Biochemist: The target is an acyl carrier protein from Actinomycetes.
Target sequence, possibly one domain of the protein: MTTDPVTTTPRTPRLTPEQVLDIVGAELRAELRLEEHALTAGDHLDLLPGADSVRLMRVIAALERRYDIEFDDEEIRTAETVGDLGTLLIAGLGEAGSGR
Starting minibinder, 81 residues: PSDKELLEEAKKILEEFFEKEGSKKGVRIEQKGDKITITFEVPYESPKVKELIKQLKRIINIFEIKSAEELLKVVKKLVAQ

Here is the predicted structure of the unmutated complex.
């Protein structure tokens, strides 16, 4: 029985999958200028309105900057859906061991 | 326009952006077959220049940009924001 995980602040990256999807979705909507667009985990990134390589990379960069992490290029290349970006974020937060 | 002219235009656009951001970075763009390589000489970087360079390199690698025409399109989009 673990009694006290290292997480003691809200900034620690112990995000639920739902919270992660919301974060990624908000960043996608901001960069692609999608007003109140409902995004689901299964939505393919390259099919989103306004999507192109530059804008998708800006979403990646924004997430890296916000959470002070660096995603691996191979993992970025294999991310095809909104849910995949969420998985990328979760993995990045876990690898960094971040309290940043 | 030839590939050489397209690459030179991309180089010029990047250098103009760097100068606007207070950096006089040299840019060298080479195309060998289906591979494009960009090299930057760095005496000084603003955060904005550093971010653009990181994004550009990642886009080229991840999306496998292979033509001068596509490189120019990417460069134009990156500096437009």
């Amino acid at each position: 029985m673990t009694t006290d995980p290292v997480t003691t602040t809200p900034r620690t990256p112990r995000l639920t999958p739902e919270q992660v999807l919301d974060i990624v979705g908000a960043e996608l909507r901001a960069e692609l200028r999608l007003e109140e667009h409902a995004l689901t985990a299964g939505d393919h990134l390259d099919l989103l309105p306004g999507a192109d390589s530059v804008r998708l990379m800006r979403v990646i960069a924004a997430l890296e900057r916000r959470y002070d992490i660096e995603f691996d290029d191979e993992e970025i290349r294999t991310a095809e859906t909104v849910g995949d970006l969420g998985t990328l974020l979760i993995a990045g937060l876990g690898e960094a061991g971040s309290g940043r | 326009p030839s590939d050489k002219e397209l690459l030179e235009e991309a180089k010029k656009i990047l250098e103009e952006f760097f100068e606007k951001e207070g950096s006089k970075k040299g840019v060298r763009i080479e195309q060998k077959g289906d591979k494009i390589t960009i090299t930057f000489e760095v005496p000084y970087e603003s955060p904005k220049v550093k971010e653009l360079i990181k994004q550009l390199k990642r886009i080229i690698n991840i999306f496998e940009i292979k033509s001068a025409e596509e490189l120019l399109k990417v460069v134009k989009k990156l500096v437009a924001q």
The structures here, and the verdicts on which design is better, are computed predictions; nobody has measured an affinity. The first mutation is V74A, in the binder's helix 3. How does that mutant compare with the parent sequence in predicted affinity?

Structural biologist: It is predicted to fall short of the parent. The binder's V74 sits against the target's V54, and A74 only grazes that residue. The binder's F63 picks up a contact with the target's M57, but that doesn't rescue the ranking. Alanine is probably just too small to fill the space valine filled. V74 stays.

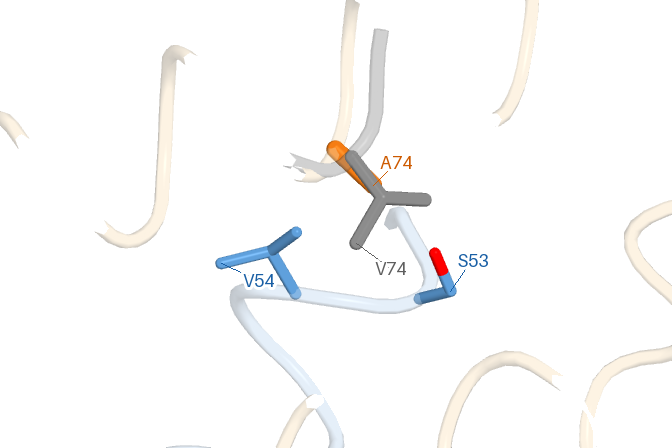
Close-up of V74A, with the old side chain in gray, the new one in orange and the target's S53 and V54 in blue. These views use one predicted model apiece and draw its polar contacts as dashes; the text goes by what most predictions agree on, which may be fewer bonds.

Biochemist: Next is a double mutant, I59M in helix 2 with L78E in helix 3. Does it still hold onto the target as well as before?

Structural biologist: No, it is predicted to hold on far less well. In the parent, the binder's I59 packs against the target's S53, V54 and M57, and its L78 against V54. The mutant has no reliably predicted placement on the target, so there are no new contacts to read. A charged glutamate suits a nonpolar neighbor like V54 poorly, which may be part of it, but the two mutations can't be separated. Neither is kept.

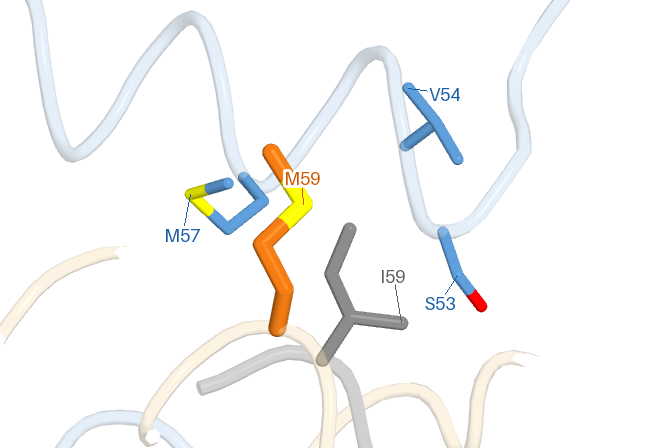
Close-up of I59M, with the target's S53, V54 and M57.

Biochemist: Then Q55T and I59Y, both in helix 2. Can that pair be regarded as beneficial for engaging the target?

Structural biologist: No, the prediction is that it is detrimental. The contacts alone wouldn't tell you so. T55 now packs on the target's M57, where Q55 had only brushed M57 and A61. Y59 keeps all of I59's contacts with S53, V54 and M57 and adds a hydrogen bond to S53. Even the binder's E51 and R58 gain contacts, with the target's A61 and I76. The loss is unexplained, and the parent sequence stands.

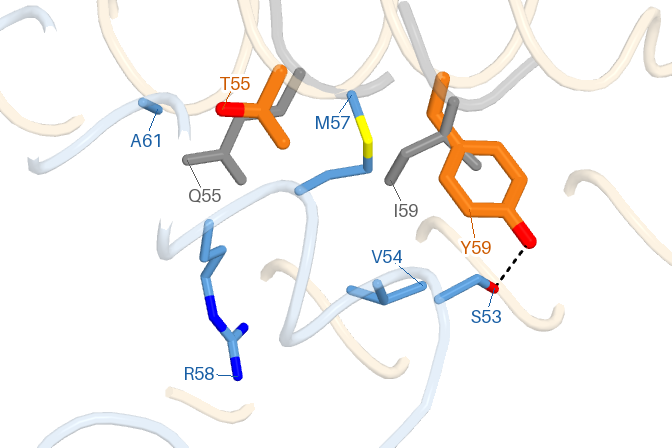
Close-up of I59Y and Q55T, with the target's S53, V54, M57, R58 and A61.

Biochemist: What is I59L together with I62N, again in helix 2, likely to do to binding?

Structural biologist: Likely diminish it, and by a large margin in the predictions. I59 covers the target's S53, V54 and M57, while I62 packs on D73, I76 and R77. With both changed, the model can't settle on a trustworthy complex. Asparagine is polar and smaller than isoleucine, so it is the likelier culprit, though this mutant can't prove it. Both isoleucines remain.

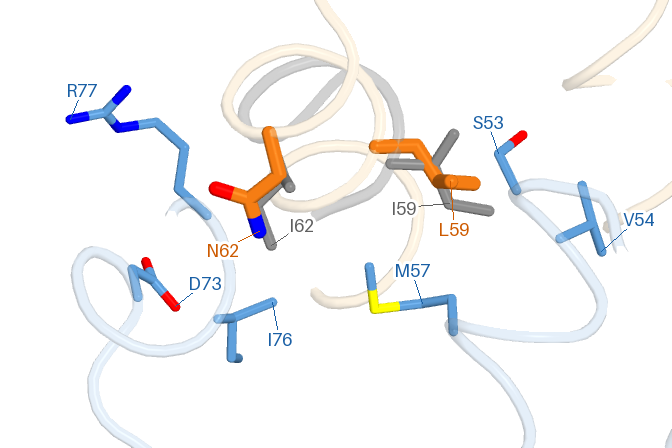
Close-up of I62N and I59L, with the target's S53, V54, M57, D73, I76 and R77.

Biochemist: Does L78Y, in helix 3, help or hurt?

Structural biologist: It hurts, according to the prediction. Both side chains pack on the target's V54, so the contact survives on paper. Tyrosine is bulkier and carries a polar hydroxyl, which may fit less comfortably beside valine, but the contacts don't show why it ranks lower. L78 is retained.

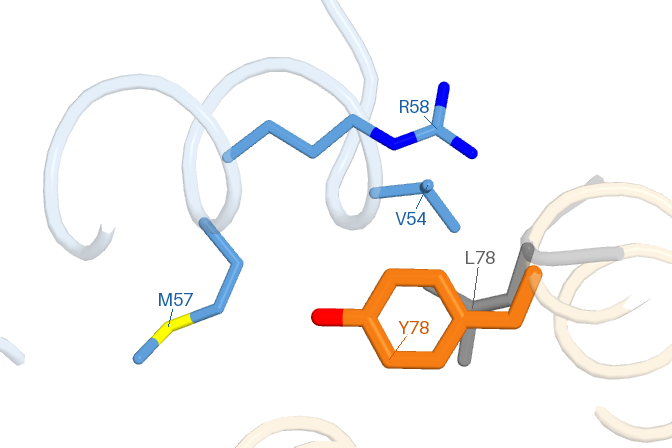
Close-up of L78Y, with the target's V54, M57 and R58.

Biochemist: Q81L changes the last residue of the chain, in the loop after helix 3. Should I be worried that it wrecks binding?

Structural biologist: No, it is predicted to enhance it. Q81 hydrogen-bonds to the target's R58 and packs against it. L81 gives up that hydrogen bond but packs on both R55 and R58 of the target. Arginine has a long hydrocarbon stretch below its charged end, and leucine can plausibly rest against it. Q81L is carried forward into the new parent sequence.

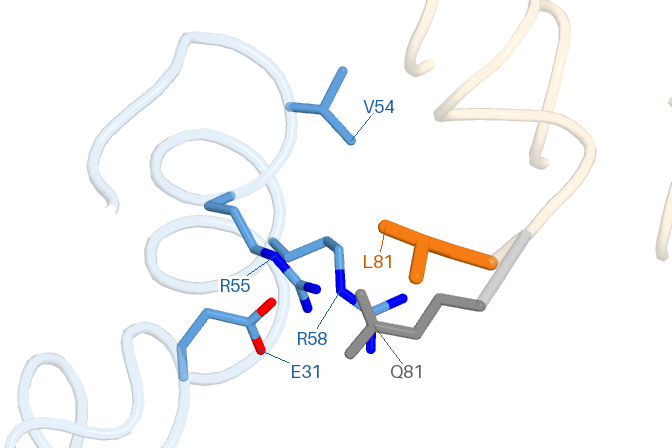
Close-up of Q81L, with the target's E31, V54, R55 and R58.

Biochemist: On that new parent, take R58V in the binder's helix 2. How does it compare in predicted affinity?

Structural biologist: It falls far short of the parent in the predictions. The binder's R58 forms salt bridges with the target's E64 and D73, hydrogen-bonds to the backbone of F71, and packs on M57 and D73. Valine has no charge to offer those two acids, which probably accounts for much of the loss. The predicted complex is no longer dependable, so V58's own contacts can't be described. R58 stays.

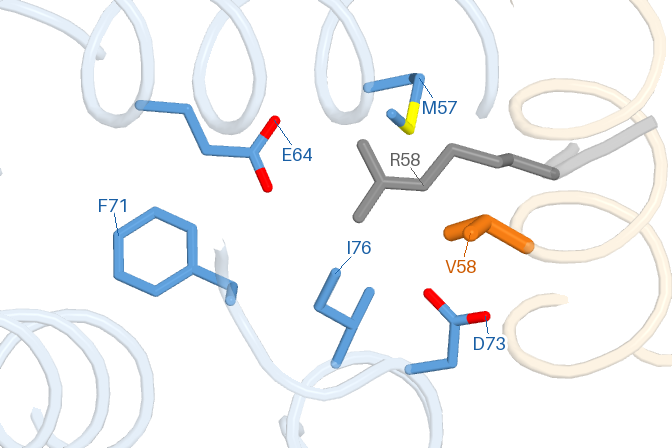
Close-up of R58V, with the target's M57, E64, F71, D73 and I76.

Biochemist: Now K54R and Q55L, neighbors in helix 2. Does this mutant still hold the target as well as before?

Structural biologist: Yes, and the prediction is that it holds on better. K54 had no lasting contact with the target, whereas R54 forms a salt bridge with E64. Q55 only skimmed the target's R58 and A61, whereas L55 packs on M57. The binder's I62 also reaches M57 now, although its K77 ends up near the like-charged R55 of the target. An added charge pair and an added nonpolar contact both make sense here, but the gain can't be divided between them. Both mutations join the parent sequence.

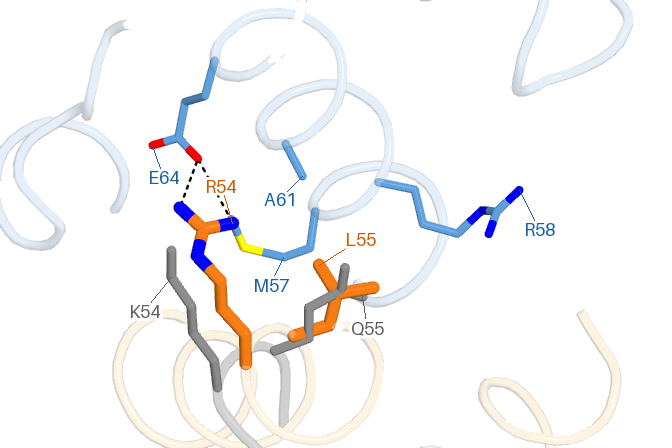
Close-up of Q55L and K54R, with the target's M57, R58, A61 and E64.

Biochemist: Back to the binder's position 58, this time with R58W. Can that be regarded as beneficial?

Structural biologist: No, it is predicted to be strongly detrimental. The arginine still has its salt bridges to E64 and D73, its hydrogen bond to the F71 backbone and its packing on M57. Tryptophan is large and aromatic but uncharged, so it can't replace those salt bridges. Again the model gives no pose worth trusting. Together with R58V, this suggests that bulk is not what the site lacks. The arginine is kept.

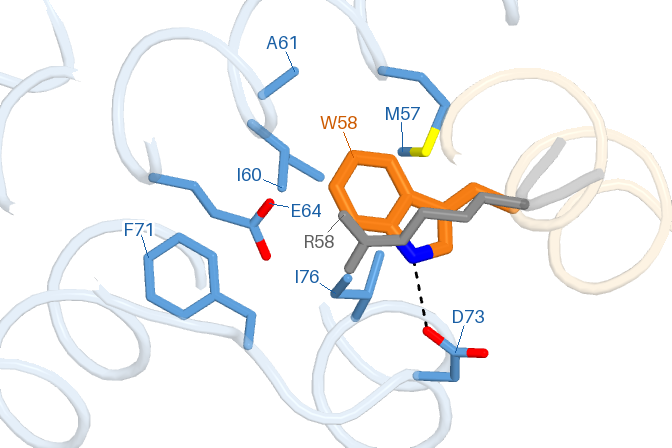
Close-up of R58W, with the target's M57, I60, A61, E64, F71, D73 and I76.

Biochemist: What are P43E, in a loop, and K57Q, in helix 2, likely to do to binding?

Structural biologist: Likely nothing; the pair is predicted to rank about level with the parent. Neither position has a steady contact with the target before or after, which fits. The parent sequence goes on unchanged, with P43 and K57.

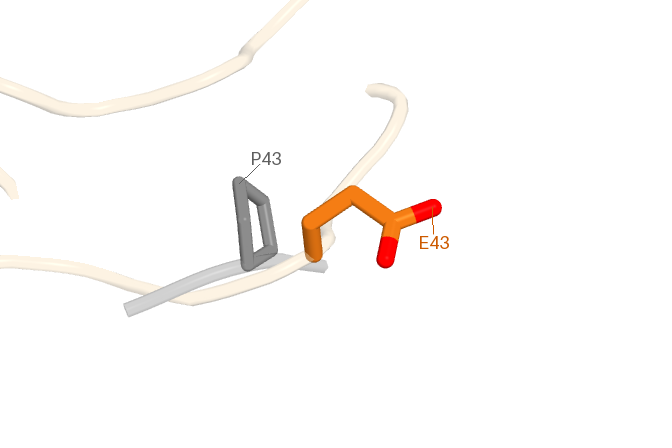
Close-up of P43E, where no target residue lies close enough to be drawn.

Biochemist: I62N appeared earlier alongside I59L. By itself, does it help or hurt?

Structural biologist: It hurts, and the predicted loss is large. I62 packs on the target's M57, D73, I76 and R77, and N62 keeps only M57. The neighboring N61 of the binder also loses its hydrogen bonds to D73 and R77. A short polar side chain is probably a poor replacement for isoleucine's nonpolar bulk. So I62N is damaging without any help from I59L, and I62 remains.

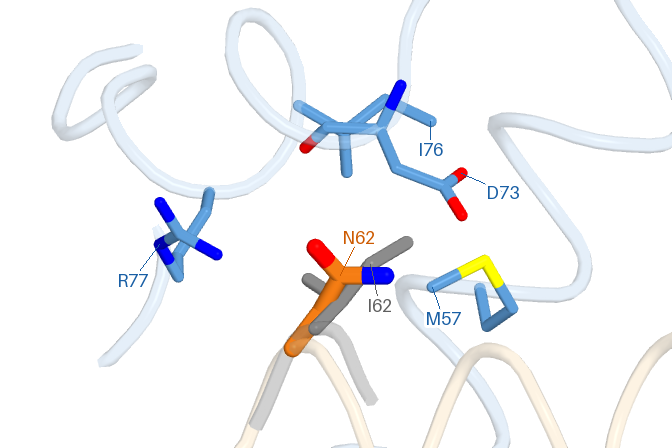
Close-up of I62N, with the target's M57, D73, I76 and R77.

Biochemist: S23N in a loop comes with R58E in helix 2. Should I worry about binding?

Structural biologist: Yes, it is predicted to worsen greatly. S23 has no steady contact with the target, while R58 has the salt bridges to E64 and D73 described before. Glutamate would put a negative charge where the target is already negative, so repulsion is a reasonable inference. The mutant's placement is too uncertain to confirm that, and S23N was present too. Neither mutation is adopted.

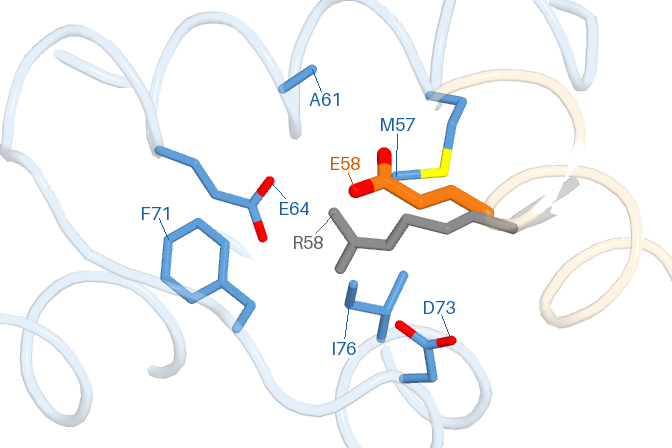
Close-up of R58E, laid onto the earlier design's pose, with the target's M57, A61, E64, F71, D73 and I76.

Biochemist: P43E returns, now with K25P, another loop change. How does this mutant compare with the parent?

Structural biologist: It is predicted to outperform it. Neither residue has a steady contact with the target, before or after, so the interface doesn't explain the gain. P43E made no visible difference when paired with K57Q, which hints at K25P, but K25P was never tried alone. Both mutations enter the parent sequence.

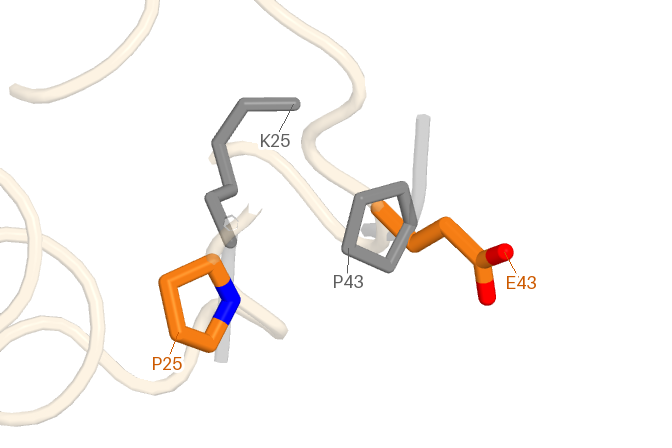
Close-up of K25P and P43E, where no target residue lies close enough to be drawn.

Biochemist: Does the mutant with I62L in helix 2 and K77E in helix 3 still hold on as well?

Structural biologist: No, the prediction is that it holds on much less well. L62 packs on the same four target residues as I62: M57, D73, I76 and R77. K77, however, has a salt bridge with the target's D52 and packs on D52, V54 and R55. E77 keeps only the V54 packing and sets a negative charge near D52. The binder's N61 also loses its hydrogen bond to R77. The charge reversal looks the more likely cause, though I62L isn't cleared. I62 and K77 both stay.

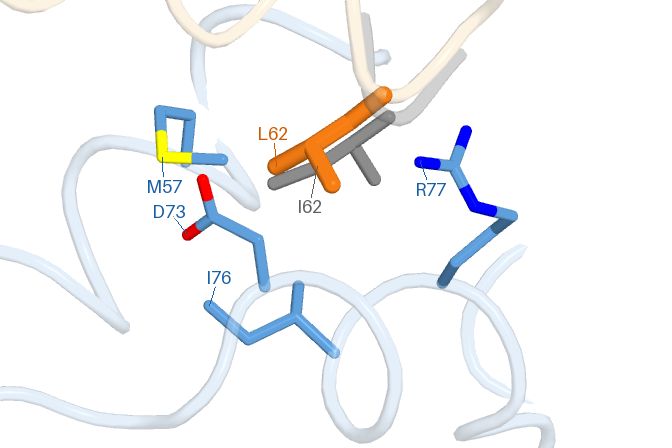
Close-up of I62L, with the target's M57, D73, I76 and R77.

Biochemist: Can E43S, in a loop, with L81Q, at the chain's end, be regarded as beneficial?

Structural biologist: No, it is predicted to be detrimental. Position 43 has no steady target contact either way. L81 packs on the target's R55 and R58, while Q81 packs only on R58. The binder's K77 also stops packing on R55, though it escapes that like charge. The result agrees with the earlier gain from Q81L, with the caution that E43S came along. E43 and L81 are retained.

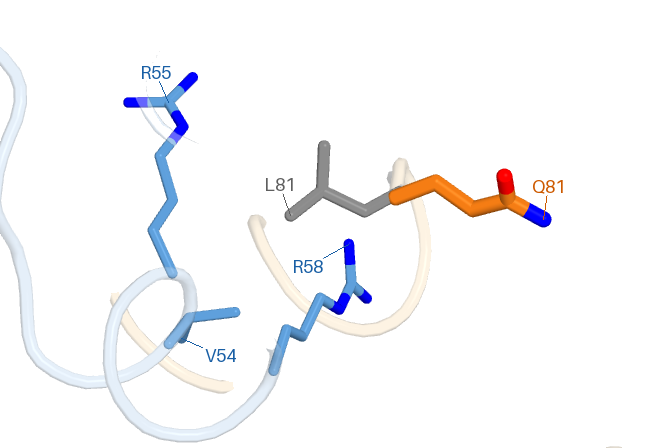
Close-up of L81Q, with the target's V54, R55 and R58.

Biochemist: And L55I in helix 2 with K77P in helix 3: what are they likely to do?

Structural biologist: Likely diminish binding, by the prediction. I55 packs on the target's R58 and A61, which L55 merely skims along with M57. P77 scarcely meets V54 and loses K77's salt bridge with D52. Elsewhere the binder's R58 gains I76, F63 gains M57, and I62 gains a backbone hydrogen bond to R77 but loses M57. Proline has no charge to pair with D52, a plausible reason for the drop, though L55I may contribute. The parent sequence is unchanged.

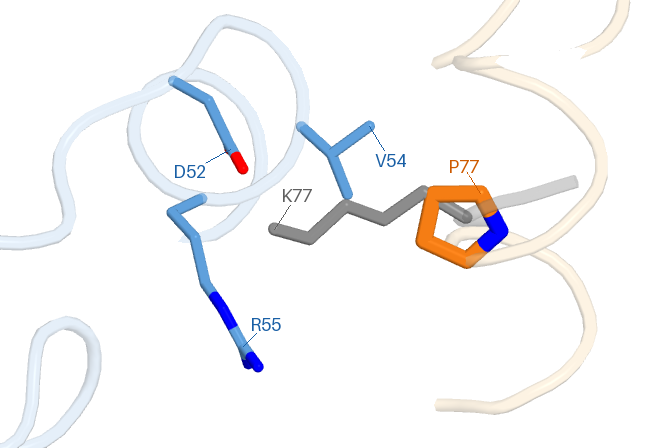
Close-up of K77P, with the target's D52, V54 and R55.

Biochemist: Which design is the overall best, then?

Structural biologist: The parent carrying K25P, P43E, K54R, Q55L and Q81L, which is predicted to be far better than the start.
Best design: PSDKELLEEAKKILEEFFEKEGSKPGVRIEQKGDKITITFEVEYESPKVKELIRLLKRIINIFEIKSAEELLKVVKKLVAL

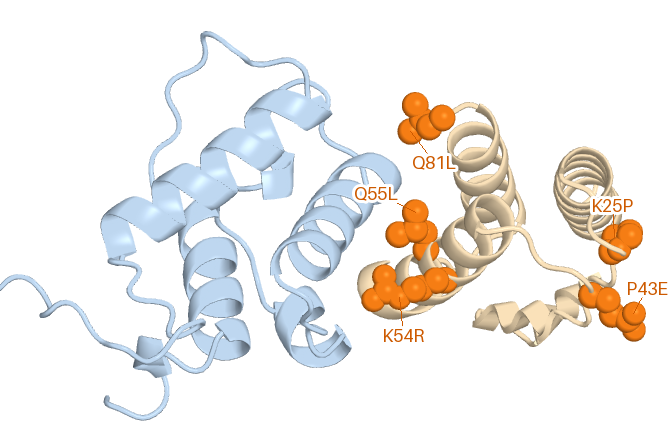
The whole final complex, with the target in pale blue, the binder in pale orange and the side chains that differ from the start as orange spheres.

Biochemist: So what does this target want from a binder?

Structural biologist: The predictions favor a positive, arginine-like side chain at binder position 58, facing the target's E64 and D73. Valine and tryptophan both fail badly there, as does glutamate in a double mutant. Position 62 needs nonpolar bulk against M57, D73, I76 and R77. Asparagine is poor, and leucine is unsettled because it came with K77E.

Around the target's V54, keep valine at 74 and leucine at 78; alanine and tyrosine, respectively, cost something even alone. Isoleucine at 59 is the safe choice, though its replacements were only ever tested in company. Position 77 favors a positive charge near D52. Glutamate and proline there both sit in losing pairs, so that lesson is likely rather than proven.

Leucine at 81 suits the target's R55 and R58. Arginine at 54 and leucine at 55 are favored as a pair. Avoid negative charge facing E64, D73 or D52, and polar or undersized side chains where the target offers nonpolar surface. Finally, extra contacts don't guarantee a better prediction, as Q55T with I59Y shows, and K25P with P43E gains without touching the target at all.